Substitutions in a minibinder against a ubiquitin-like domain

The target is a ubiquitin-like domain-containing protein from Devosiaceae.

Target sequence: MSMQVFEVSIAIPGQAAETLTVQDERSLDKLSTALVDNGFITTEEVRVVWTGIEYQGRTNEYSAVEPVGEIALYAGNVLFVRRLELET

Starting binder sequence: DEDDEEEFEIEVDGERYELTLSLNDDGRLKITVKADGKSVKPSFDLDDFDEKDILAIFRMAMDRNFPDISEEMLERAAERIERFLRRHR

Every structure and every effect on binding described here comes from computation, not from experiment.

Trial 1. Q: The parent sequence, meaning the best design so far, is the starting binder, which has no reliable placement on the target and thus no contacts to cite. Its first helix receives I57->N and M60->I. The claim is that predicted binding improves. Agree or disagree? A: Disagree; it is predicted to bind worse, and the parent stays. The variant cannot be placed reliably either, so contacts offer no explanation.

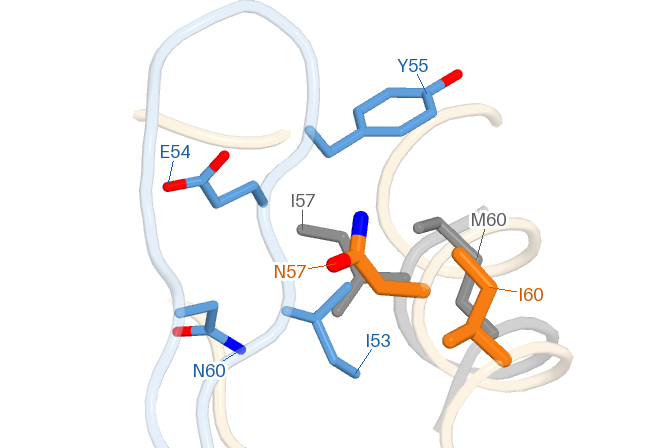
Binder substitutions I57->N and M60->I near target I53, E54, Y55 and N60, with old side chains in gray, new ones in orange and target residues in blue. Throughout, dashed lines are the polar contacts of just the one model drawn; the description keeps to bonds found in a majority of the models.

Trial 2. Q: Binder E18, in strand 2, and K38, in strand 4, have no established partners. Are E18->L and K38->E together harmful or helpful? A: Harmful, according to the prediction, and both are dropped. The binding position remains uncertain. The pair removes one negative charge and reverses a positive one, and their effects cannot be separated.

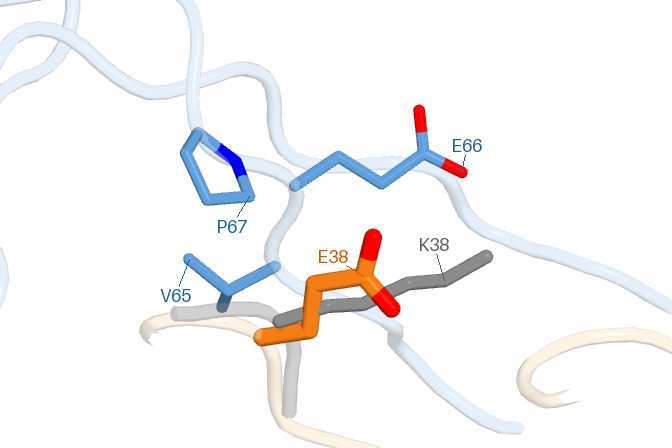
Binder K38->E with target V65, E66 and P67.

Trial 3. Q: The binder takes P42->F in strand 4 and M60->I in helix 1, again at positions without known contacts. Does the model tag this variant better, worse or tie? A: Tie, so the parent stays. Proline generally suits a strand poorly, yet replacing it in this combination yields no convincing complex.

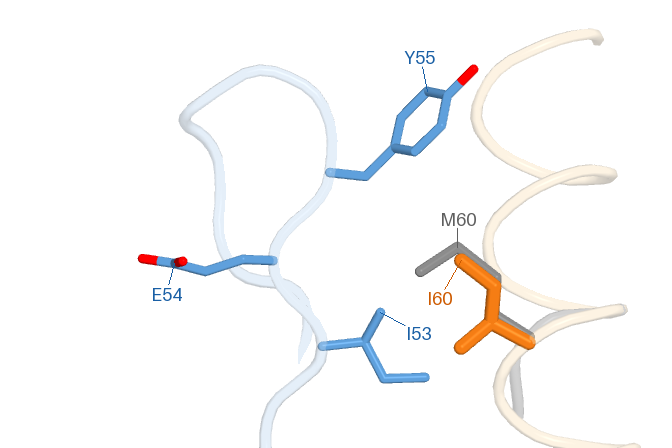
Binder M60->I with target I53, E54 and Y55.

Trial 4. Q: Next come K38->R and M60->I, on the same unplaced binder. Suppose we claim that this variant is predicted to bind better. Agree or disagree? A: Disagree; it is about equal and is not kept. Arginine preserves the positive charge, but with no trustworthy arrangement of the two proteins, the tie says little about either position.

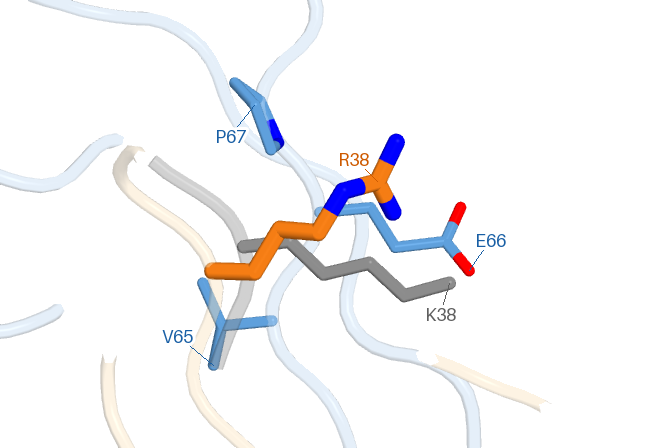
Binder K38->R with target V65, E66 and P67.

Trial 5. Q: Binder G37 lies in the loop before strand 4 and P42 within that strand, neither with a defined partner. Do G37->K and P42->M harm or help? A: They help predicted binding, and the variant becomes the parent sequence. The binder now has a credible position. Its K37 forms a salt bridge with target E44, lies against E44 and P67, and makes a backbone hydrogen bond to Q23, while its M42 rests on target Y62. Lysine plausibly supplies a complementary charge, and methionine may make a more regular strand than proline, although neither can be credited alone.

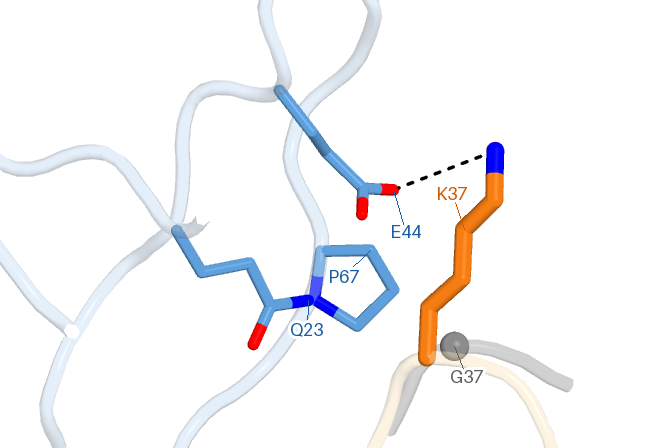
Binder G37->K with target Q23, E44 and P67.

Trial 6. Q: In binder helix 1, M60 lies against target I53 and Y55, and R64 hydrogen-bonds to the backbone of target G52. Which tag fits the prediction for M60->Q with R64->E: better, worse or tie? A: Tie, and the parent is retained. Q60 keeps contact with I53 but not Y55, while E64 hydrogen-bonds to target Y62 instead. The new bond may offset the losses, or the old contacts may contribute little.

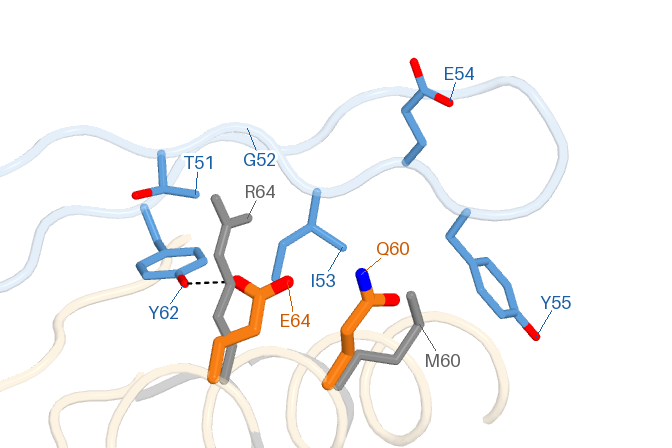
Binder R64->E and M60->Q with target T51, G52, I53, E54, Y55 and Y62.

Trial 7. Q: In binder strand 4, S39 pairs backbone to backbone with target V65. Binder S43 has a backbone hydrogen bond to target N60 and also bonds to T88. The claim is that S39->N with S43->D improves predicted binding. Agree or disagree? A: Disagree; it is predicted to bind far worse and is discarded. The model can no longer place the binder with confidence. Asparagine and aspartate both favor strands less than serine does, so they may disturb the pairing with the target, though either could be responsible.

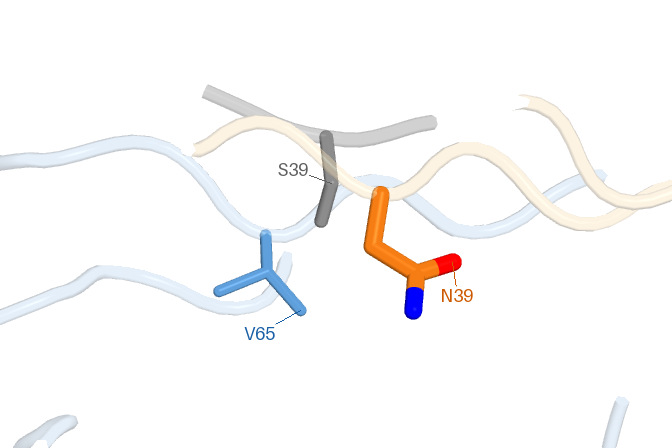
Binder S39->N with target V65.

Trial 8. Q: Binder M60 contacts target I53 and Y55, and its helix neighbor A61 sits against target Y62. Is M60->I with A61->L harmful or helpful? A: Harmful, by the prediction, so the parent stands. Again no dependable complex emerges. Leucine may be too large for the space beside Y62, or branched isoleucine may fit the helix less well than methionine. More hydrophobic bulk is no guarantee of a better fit.

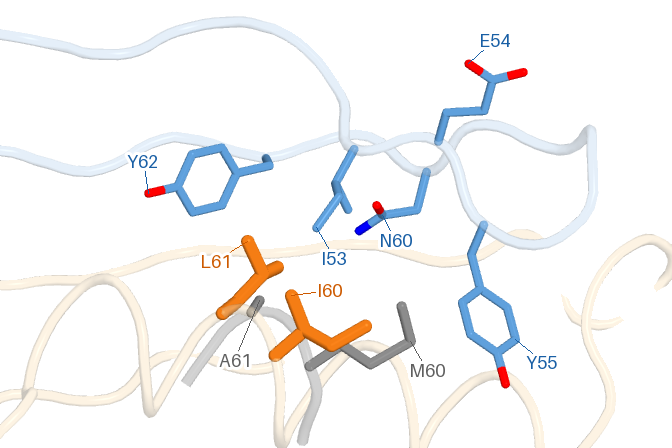
Binder M60->I and A61->L with target I53, E54, Y55, N60 and Y62.

Trial 9. Q: Binder N65, in helix 1, lies against target Y62 and hydrogen-bonds to it. How should we tag the predicted binding of N65->E: better, worse or tie? A: Better, by a large margin, and this is the new parent sequence. Binder E65 keeps both kinds of contact with Y62 and even brings a negative charge close to target E66, so the contacts do not explain the gain. Glutamate may accept the tyrosine's hydrogen bond more effectively, and it generally favors helices more than asparagine does.

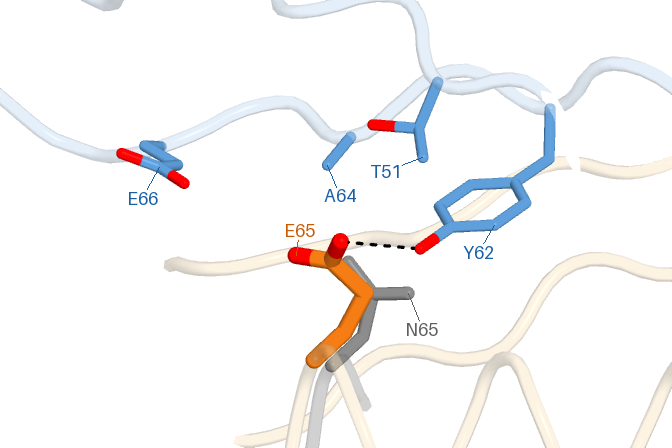
Binder N65->E with target T51, Y62, A64 and E66.

Trial 10. Q: Binder I57, in helix 1, nestles against target I53, Y55 and N60. Take the claim that I57->N, this time alone, gives a better predicted binder. Agree or disagree? A: Disagree; it is about equal, and isoleucine stays. Asparagine only grazes the same residues. Since that costs little, close packing here appears dispensable in this parent.

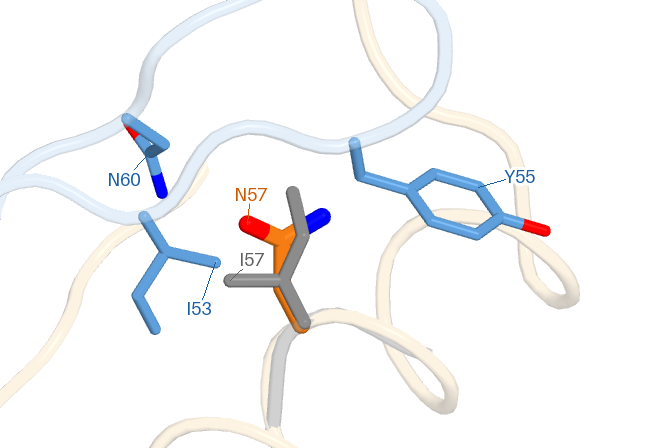
Binder I57->N with target I53, Y55 and N60.

Trial 11. Q: Binder F44, in strand 4, rests against target N60. Is F44->L harmful or helpful? A: Neither, the model suggests, and it is not adopted. Leucine still reaches N60, so an aromatic ring seems unnecessary. Elsewhere, binder D48 gains packing and a salt bridge with target R58, and binder D53 bonds to target Y55. Meanwhile, binder S43 loses its bonds to target N60 and T88, and binder F49 leaves R58. These shifts may roughly cancel.

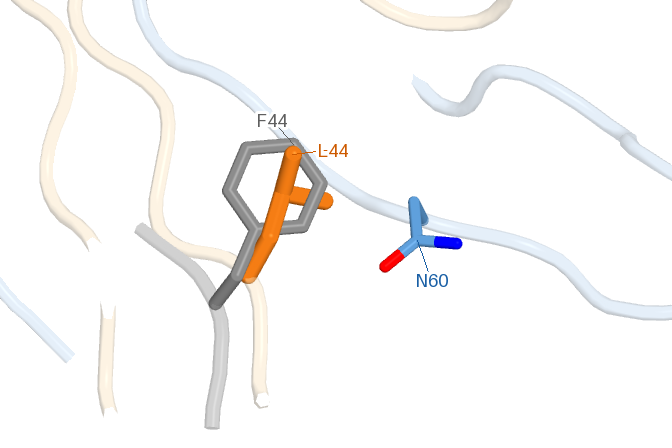
Binder F44->L with target N60.

Trial 12. Q: Binder loop residue F49 lies against target R58 and N60, and binder I57 against target I53, Y55 and N60. Is the prediction for F49->M with I57->V better, worse or a tie? A: A tie, leaving the parent unchanged. M49 only brushes N60, while V57 keeps Y55 and N60. Binder D53 gains a hydrogen bond to Y55, binder S43 loses its bonds to N60 and T88, and binder F44 comes away from N60. This region seems to tolerate some rearrangement.

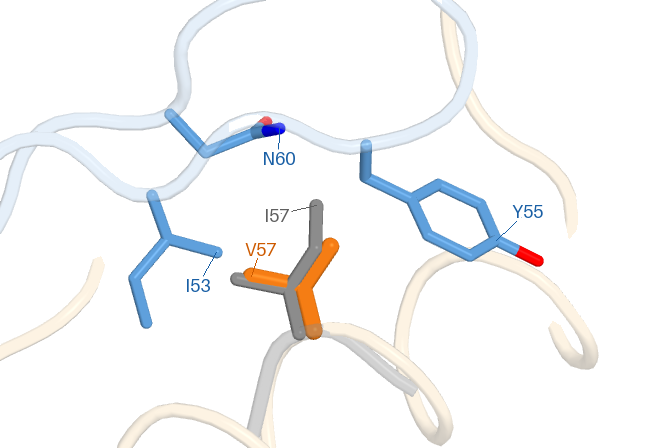
Binder I57->V with target I53, Y55 and N60.

Trial 13. Q: In binder strand 3, R28 just reaches target T88, and K30 forms a salt bridge with target E87. The claim is that R28->H with K30->L binds better in the model. Agree or disagree? A: Disagree; it is about equal and is set aside. H28 has no consistent partner, and L30 merely skims T88. The salt bridge disappears at little cost, perhaps because E87 lies in the target's tail, where exposure to water would weaken a charge pair.

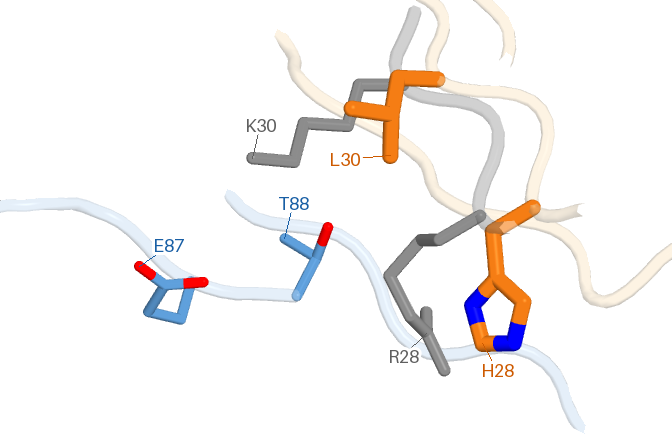
Binder K30->L and R28->H with target E87 and T88.

Trial 14. Q: Binder V40, in strand 4, touches target Y62, and binder loop residue D48 has a backbone hydrogen bond to target R58. Are V40->A and D48->E harmful or helpful? A: Neither, as far as the prediction shows, so the parent remains. A40 loses Y62 and makes only faint contact with target S63 and A64. E48 preserves the backbone bond, and binder E65 gains contact with A64, which may compensate for the smaller side chain at 40.

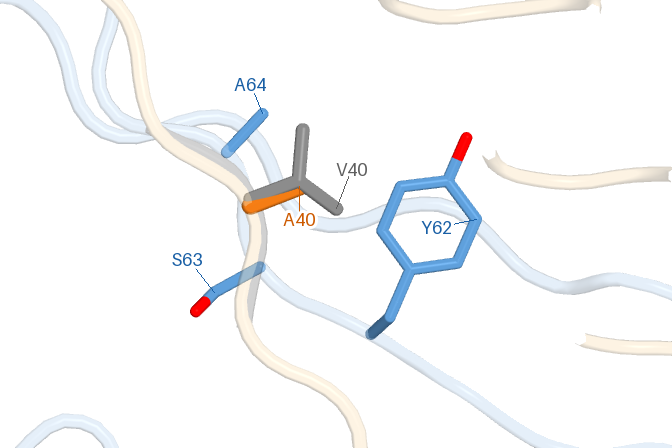
Binder V40->A with target Y62, S63 and A64.

Trial 15. Q: Binder K37 engages target Q23, E44 and P67, including the salt bridge with E44, and binder K41 pairs its backbone with target S63. Which predicted tag goes on K37->I with K41->F: better, worse or tie? A: Worse, and both lysines stay. I37 retains only P67. F41 keeps the backbone pairing and adds contact with target V65 and L86, while binder F49 loses target R58. Giving up the polar interactions of K37 is a plausible cause, but the phenylalanine may share the blame.

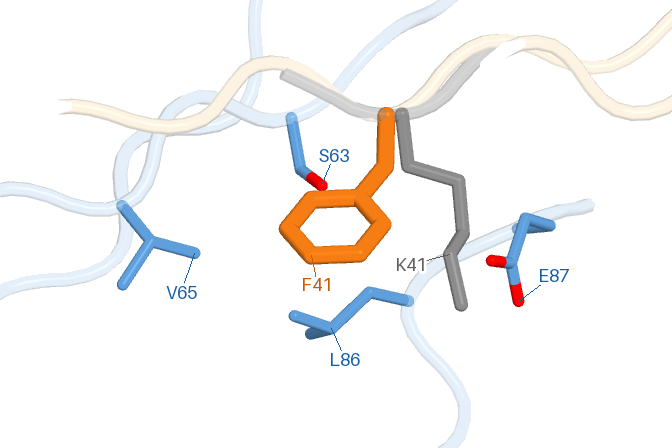
Binder K41->F with target S63, V65, L86 and E87.

Trial 16. Q: Binder T20, in strand 2, has no lasting contact with the target, and binder K41 pairs with the backbone of target S63. Consider the claim that T20->R with K41->H is predicted to bind better. Agree or disagree? A: Agree, and both substitutions are kept. R20 lies along target M1 and hydrogen-bonds to its backbone. H41 maintains the pairing and meets target L86 and E87. Binder K34 also gains contact with M1, and binder S43 with E87. The interface probably benefits from extending over both ends of the target chain, although the two contributions are not separated.

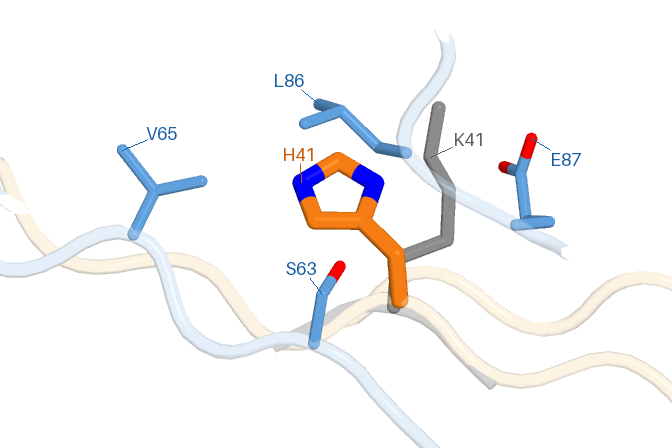
Binder K41->H with target S63, V65, L86 and E87.

The best design overall comes from trial 16. It carries T20->R, G37->K, K41->H, P42->M and N65->E, has a confidently modelled interface, and is predicted to bind far better than the starting binder.

Final binder sequence: DEDDEEEFEIEVDGERYELRLSLNDDGRLKITVKADKKSVHMSFDLDDFDEKDILAIFRMAMDREFPDISEEMLERAAERIERFLRRHR

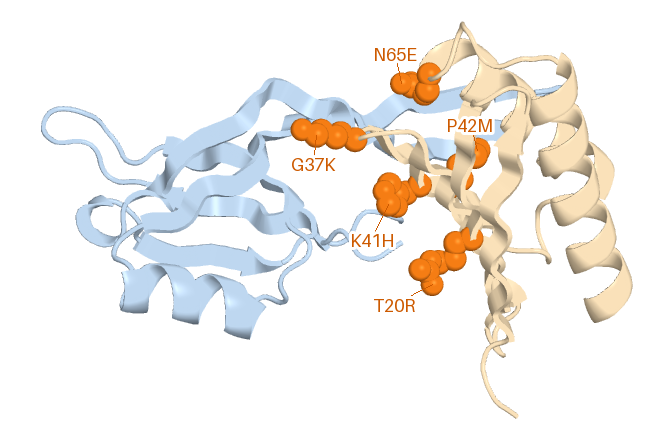
The whole final complex, with the target in pale blue, the binder in pale orange and side chains that differ from the start as orange spheres.

What does this target want from a binder? The predictions favor a strand laid along its own, with binder S39, H41 and S43 making backbone bonds to target V65, S63 and N60. Target Y62 is surrounded by binder V40, M42, A61 and E65. They favor methionine at 42, a small side chain at 61 and especially glutamate at 65, the only gain traced to a single substitution. Lysines at binder 37 and 38 complement target E44 and E66, while a long, hydrogen-bonding arginine at 20 and a histidine at 41 reach the target's ends.

Binder I57 and M60 cover target I53 and Y55, but each can give way to a polar amide with little predicted change, and positions 28, 30, 40, 44, 48 and 49 also tolerate the substitutions tried. The predictions argue against asparagine and aspartate at 39 and 43, isoleucine and leucine at 60 and 61, hydrophobic replacements for the lysines at 37 and 41, and leucine at 18 with glutamate at 38. Each of those cautions applies to a pair tested together.